Designing an antibody Fv against a Nocardia Hsp90 activator homologue

This site asks a binder to handle greasy and charged surface side by side. A helix presents proline, leucine and isoleucine among polar groups that include arginine, while the nearby loops carry aspartates and a tyrosine. Covering the nonpolar parts risks stripping water from charges that then need partners.

The target is the Activator of Hsp90 ATPase homologue 1/2-like C-terminal domain-containing protein from Nocardia, possibly just one domain of it: MCDTATAIELDHYYPHPPEKVWRALTAPTLMAQWMMEPIGFEPLAGNTFEMRTRPMPGQDFSGHIHGEVLEAVAPELLRMTWNDARSDTPTGWIITWQLRPEGHGTRILFSHTGFAPDYPLMQRARSIMSPGWAAMLDNLDTVLTRAN

The starting Fv is: VH: DVQLQESGPSLVKPSQTLSLTCSVTGDSITNDLWSWIRKFPGNRLEYMGYVLPEGGTEYNPSLKSRISITRDTSKNQYYLDLNSVTTEDTATYYCANLGDGYWGQGTLVTVSA VL: DIVLTQSPATLSVTPGNSVSLSCRASQSVRNYLHWYQQKSHESPRLLIKAATERASGIPSRFSGSGSGTDFTLSINSVETEDFGMYFCQQLYPFVITFGGGTKLEIK

This is the structural model for those sequences.
């Protein structure tokens, strides 16, 4: 059913302790290996940061991300905004990384919320970005395996 | 470089199903929203519906009981089926992508006994 | 559904003069409004996207303005190839709707 039209929600298990997963999520040099290189990122509420990603086809999205950390509770929760740095119009998008210990490892509950269900270009964005986020979570598994 | 081409019958009898094909070149149909739009005599345009990159669909509520948009990603084609047509469905039918605003040339479909 | 009301229905102009075409939405569509041109026997051609952004290959005599509910397409120094129909299209919220059009014709 289309009750997920407002969000991307992903669930991924990592056989690594929460503190290790948290480090990979919040250290800029590690973030660059599985996602994209942040500029100015610190896992601290109120901190603003930028990232570069590929422009989205057919949408006026520059590929230059401006974000603000809304909440950071190590090693459990990271929440942030996600906007186009070249636009004055906020997306309303919120990214949430929730880490839960599970056995000897960690489960990440990932969400990207704020997709207007009645705006076709946001639904296009959701449809394109969902497999992109899933691929990044797979990349994180690889980075964690190599890291100590 | 995106090109869209409609194909299908130009004449359909009332109560039958109107079936059209849009062939897309220059982009994958998994990269954008792909739409059907029709223009009635008198130049009124009506947006019929679209298919998402992941395969989900949205339809104009006025057509929701009669419309189906499907696709074949291996052929890079998407399709319109409009059931139970009447003479009021006579129109020029266009396929189009939403993001960049490219339209096909249009195909006139006449519904007549 | 969002109703887009275009005015005037017909606009007669001598080539070389400038015109403005209006599109009014029944509720705010922010800047999610496109302008199209359609000449006889041709498919629609995108002119302006997001209320103000000229599409690739569109001459600079075309410009768009407005946001919310009140939008204008301006054509400075109309040329003979500009005669035809002009439609606005809103993209927020679904269902996507079109205006009734303005016919631009030679005076």

H: and L: mark the antibody's heavy and light chains, and unprefixed residues belong to the target. Numbering runs sequentially along each chain. All structures and binding effects here come from calculation rather than experiment.

At the start, the heavy chain lies along the helix from Pro120 to Ile128, with H:Asp32 pairing with Arg124. The light chain covers Asp118 through Leu121. Each round modifies the best design so far, called the current lead.

1. H:G99H is predicted to impair binding severely. H:Gly99, in CDR-H3, only grazes Arg124, and with histidine there the antibody cannot be placed reliably. A rigid, polar ring may suit this spot poorly, but there are no dependable new contacts to check. The starting design remains the current lead.

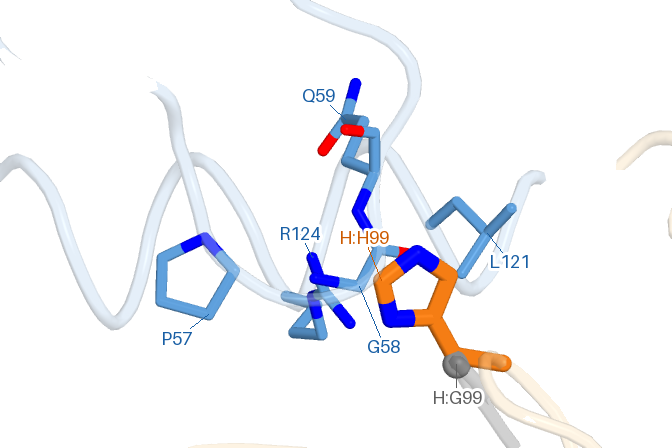
H:G99H laid onto the earlier pose near Gly58, Leu121 and Arg124, with the old side chain gray, the new one orange and target residues blue. Dashes in these pictures mark polar contacts in a single prediction; the text follows the consensus of the predictions, so the two can differ.

2. L:P93R is predicted to improve binding greatly. Proline at this CDR-L3 position rests against Asp118, and arginine keeps that contact while adding a salt bridge, the likely source of the gain. Elsewhere, L:Arg30 hydrogen-bonds to Thr89, and Leu121 gains L:Tyr32 as a neighbor while losing H:Leu98. The swap is carried forward.

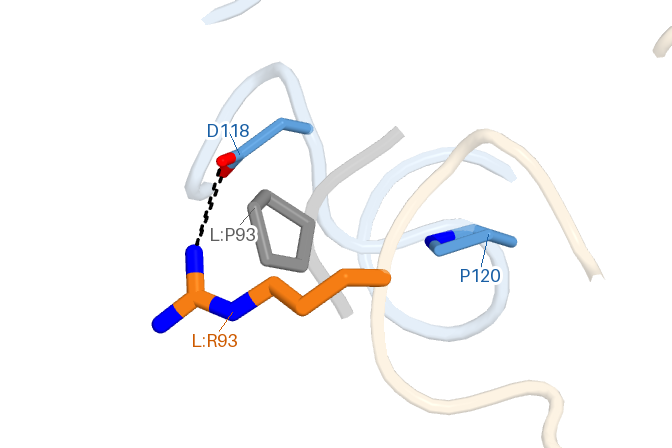
L:P93R beside Asp118 and Pro120.

3. With H:L33F, predicted binding is essentially unchanged. H:Leu33 in CDR-H1 touches Pro120 and Arg124, whereas phenylalanine meets only Arg124. The position seems to tolerate a larger hydrophobic group without profiting from it, so leucine stays.

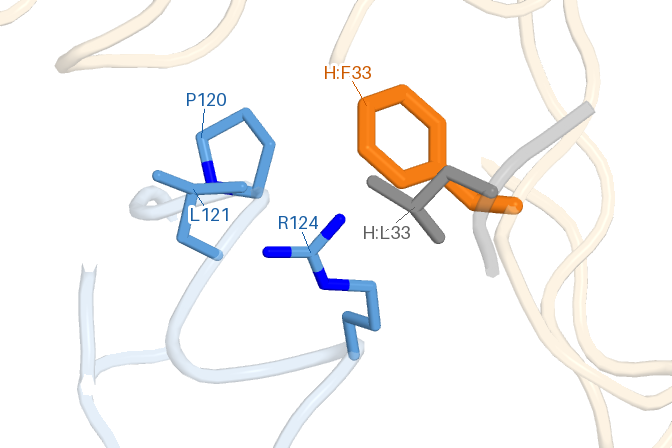
H:L33F with Pro120, Leu121 and Arg124.

4. The swap H:D32T is predicted to impair binding sharply. It removes the CDR-H1 carboxylate that pairs with Arg124, and no trustworthy bound arrangement emerges. Threonine can hydrogen-bond but cannot balance a positive charge, which suggests that the salt bridge helps anchor the antibody. H:Asp32 is retained.

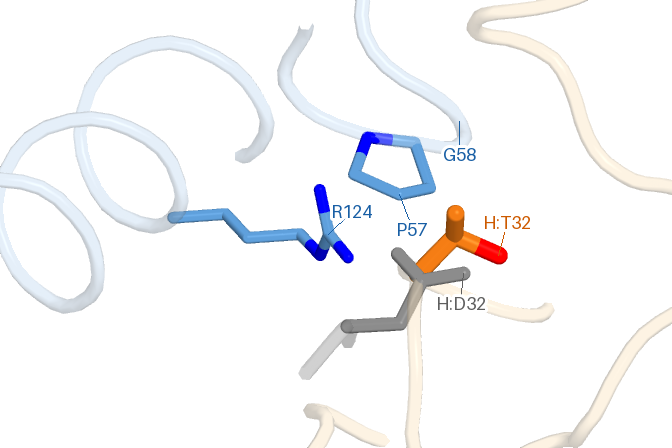
H:D32T near Pro57, Gly58 and Arg124.

5. H:L33D is predicted to impair binding heavily. Leucine lies against Pro120 and Arg124, while the aspartate variant's position on the target is uncertain. Although an acid near arginine looks attractive, burying a charge against the proline ring probably costs more than it returns. The current lead stands.

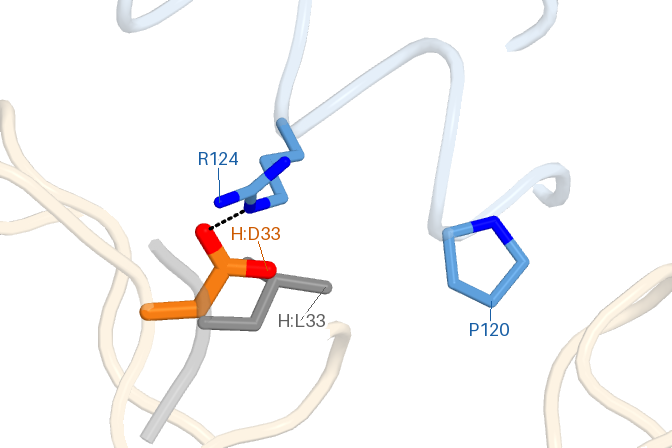
H:L33D alongside Pro120 and Arg124.

6. In CDR-H2, H:P53W is predicted to impair binding by a wide margin. Proline nestles against Arg124, Ser127 and Ile128, but tryptophan merely brushes Ser127. H:Glu54 also loses its hold on Ser127, and H:Leu98 replaces H:Tyr50 against Pro120. The indole is probably too bulky for the loop to sit close to the helix, and the swap is dropped.

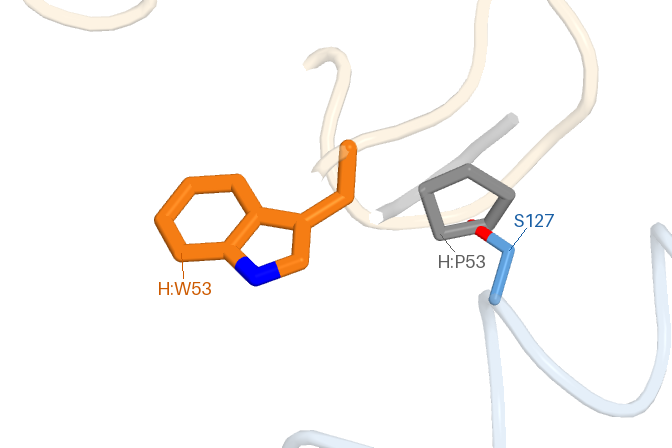
H:P53W near Ser127, with the old binder laid onto the new pose.

7. Next door, H:E54T is predicted to impair binding. In the current lead, glutamate forms a salt bridge with Arg126 and a backbone hydrogen bond to Ser127. Threonine still touches Ser127 but makes neither bond, and H:Pro53 comes away from Arg124. The lost charge pair is a plausible cause. Glutamate stays.

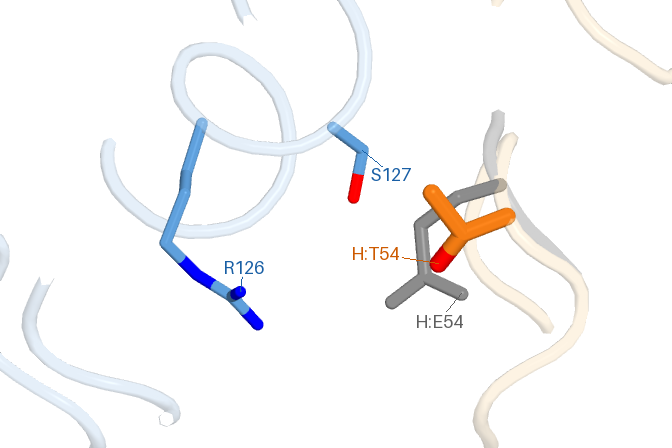
H:E54T with Arg126 and Ser127.

8. L:Y32A, in CDR-L1, is predicted to impair binding. Alanine touches Leu121 just as tyrosine does, but the antibody shifts. H:Leu33 trades Pro120 and Arg124 for Gln123, H:Pro53 leaves Arg124, and H:Asp100 gains a salt bridge to that arginine. The tyrosine may therefore help set the docking angle, and it is kept.

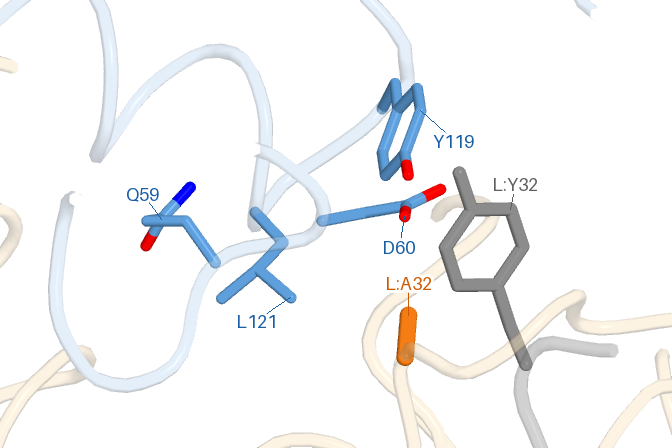
L:Y32A among Gln59, Asp60, Tyr119 and Leu121.

9. Together, H:L33N+H:D100V+L:L91F are predicted to impair binding greatly. H:Asn33 stays against Arg124 but exchanges leucine's nonpolar contact with Pro120 for a hydrogen bond to its backbone. In CDR-H3, H:Asp100 skims Gly58, whereas valine finds no lasting partner. In CDR-L3, L:Phe91 meets Leu121 as leucine does. Losing either the nonpolar cover or the acid could hurt, but this round cannot separate the swaps. None is kept.

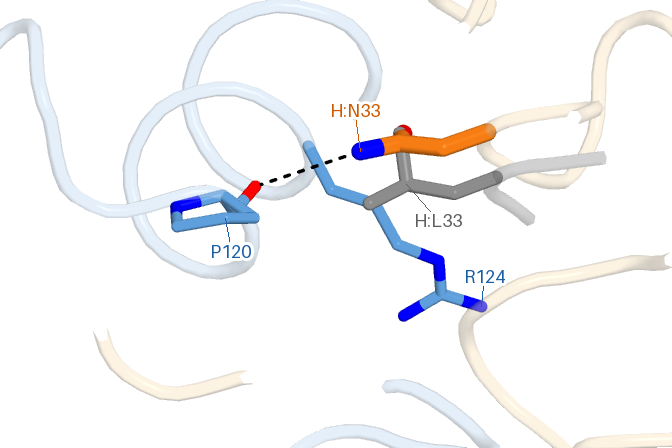
H:L33N next to Pro120 and Arg124.

10. H:P53G is predicted to improve binding. Proline's contacts with Arg124, Ser127 and Ile128 give way to a backbone hydrogen bond to Ser127. CDR-H1 also engages more closely: H:Asn31 reaches Ile128, and H:Asp32 settles against Arg124 and makes a backbone hydrogen bond to Ser127. Meanwhile H:Tyr50 releases Pro120 and H:Glu54 releases Ser127. A small, flexible residue may let the heavy chain seat better. This becomes the current lead.

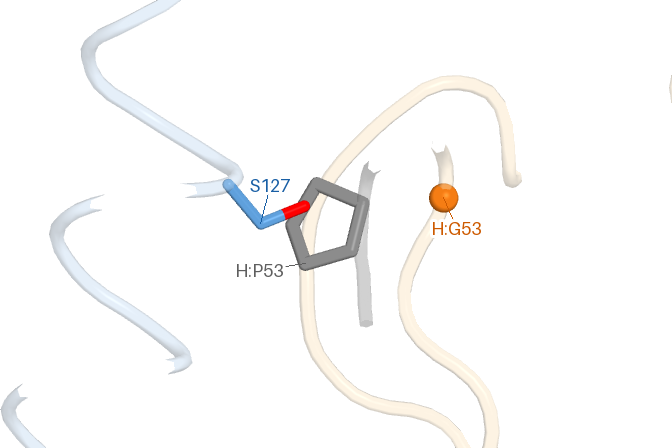
H:P53G at Ser127, with the old binder superimposed on the new pose.

11. The combination H:E58F+L:Y32K+L:Y92D is predicted to impair binding. L:Lys32 keeps tyrosine's contact with Leu121 and turns its contact with Asp60 into a salt bridge. In CDR-L3, however, L:Tyr92 lies against Tyr119, while aspartate only skirts Asp118, Tyr119 and Pro120. Neither H:Glu58 nor H:Phe58, in CDR-H2, engages the target steadily. Losing aromatic contact and putting an acid near Asp118 may outweigh the new bridge, though no swap is tested alone. All are discarded.

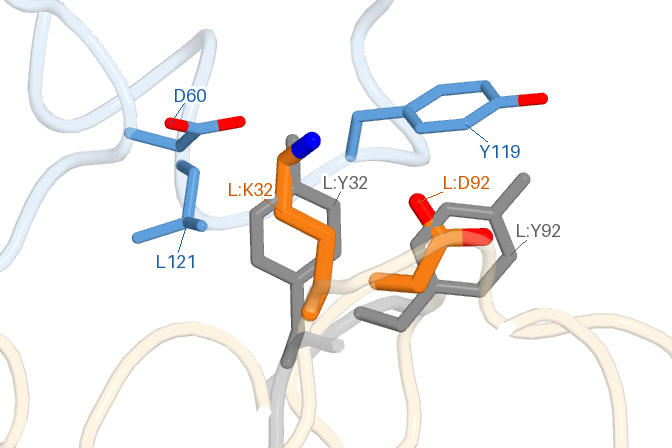
L:Y32K+L:Y92D with Asp60, Tyr119 and Leu121.

12. As a set, H:L52V+H:G55D+H:G99L is predicted to improve binding. Where H:Gly99 hardly reaches Gly58 and Arg124, leucine fits against Pro120, Leu121 and Arg124. In CDR-H2, H:Val52 keeps Gln123 but gives up Ser127, and H:Asp55 brushes Met1 where glycine has no steady partner. Hydrogen bonding to Ser127 passes from H:Asp32 to H:Asn31, L:Tyr32 hydrogen-bonds to Asp60, and H:Leu33 leaves Arg124. Added nonpolar burial by H:Leu99 is an appealing explanation, but the credit belongs to the whole set, which is carried forward.

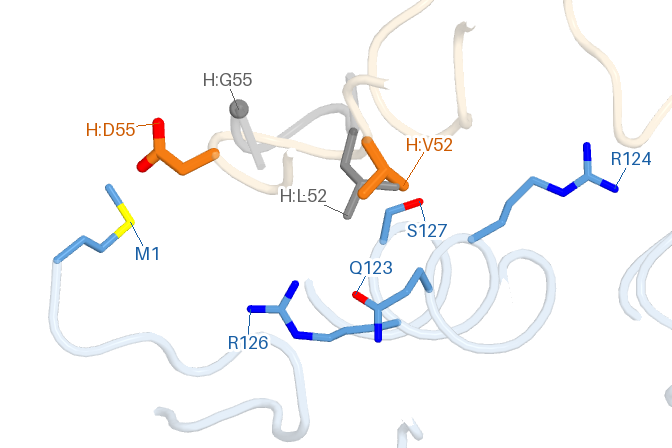
H:L52V+H:G55D near Met1, Gln123, Arg126 and Ser127.

13. H:D100I is predicted to impair binding severely. In the current lead, this CDR-H3 aspartate now forms a salt bridge with Arg124. Isoleucine makes no lasting contact, H:Leu99 slips off Pro120, and H:Asn31 no longer rests against Ser127. The acid probably both satisfies the arginine and steadies the loop, so it stays.

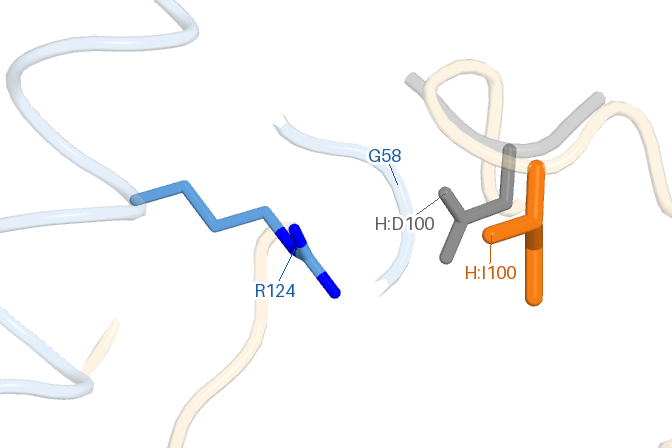
H:D100I beside Gly58 and Arg124.

14. Back in CDR-L3, L:R93N is predicted to impair binding sharply. Arginine pairs with Asp118 and leans on Tyr119, whereas the shorter, neutral asparagine holds neither, and the antibody moves on the target. Together with round 2, this suggests that reach and positive charge matter here. Arginine is retained.

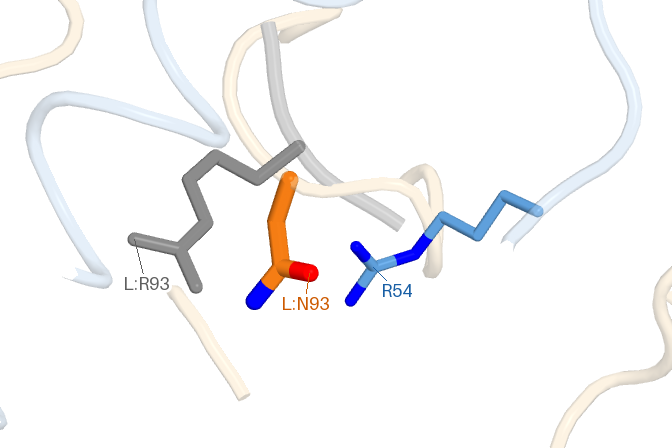
L:R93N with the target's Arg54, the old binder laid onto the new pose.

The best design comes from round 12 and carries H:L52V+H:P53G+H:G55D+H:G99L+L:P93R. It is predicted to bind far better than the start, and its interface is modelled with confidence.

Its sequence is: VH: DVQLQESGPSLVKPSQTLSLTCSVTGDSITNDLWSWIRKFPGNRLEYMGYVVGEDGTEYNPSLKSRISITRDTSKNQYYLDLNSVTTEDTATYYCANLLDGYWGQGTLVTVSA VL: DIVLTQSPATLSVTPGNSVSLSCRASQSVRNYLHWYQQKSHESPRLLIKAATERASGIPSRFSGSGSGTDFTLSINSVETEDFGMYFCQQLYRFVITFGGGTKLEIK

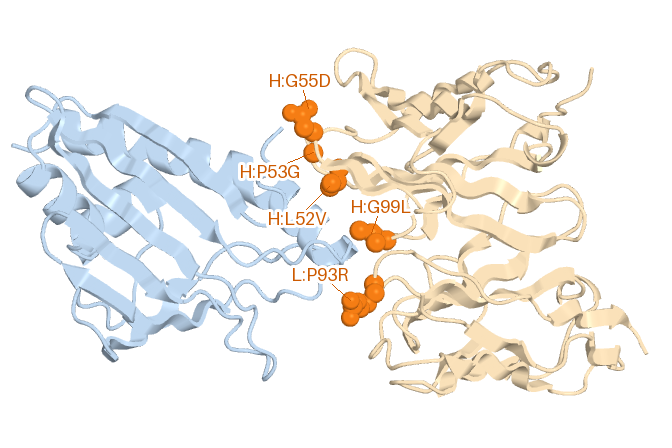
The whole final complex, with the target pale blue, the binder pale orange and side chains that differ from the start as orange spheres.

For this target, the predictions favor a nonpolar center flanked by matched charges. Arg124 takes the acids H:Asp32 and H:Asp100, while Asp118 takes the long, basic L:Arg93 and a backbone hydrogen bond from L:Phe94. Between them, the aliphatic H:Leu33, H:Leu99, L:Leu91 and L:Ile96 cover Pro120 and Leu121. Aromatics complete the patch, with L:Tyr32 against Asp60 and Leu121, and L:Tyr92 against Tyr119. Near Ser127, the models prefer the small H:Gly53. They also favor H:Glu54 over threonine, although its Arg126 bridge is not among the final contacts.

The same predictions argue against neutralizing the partners of Arg124 or Asp118, replacing H:Leu33 with an acid, trimming L:Tyr32 to alanine, or placing a bulky ring at heavy position 53 or histidine at heavy position 99. A new salt bridge is no guarantee of better predicted binding when the pose shifts or nearby packing is lost.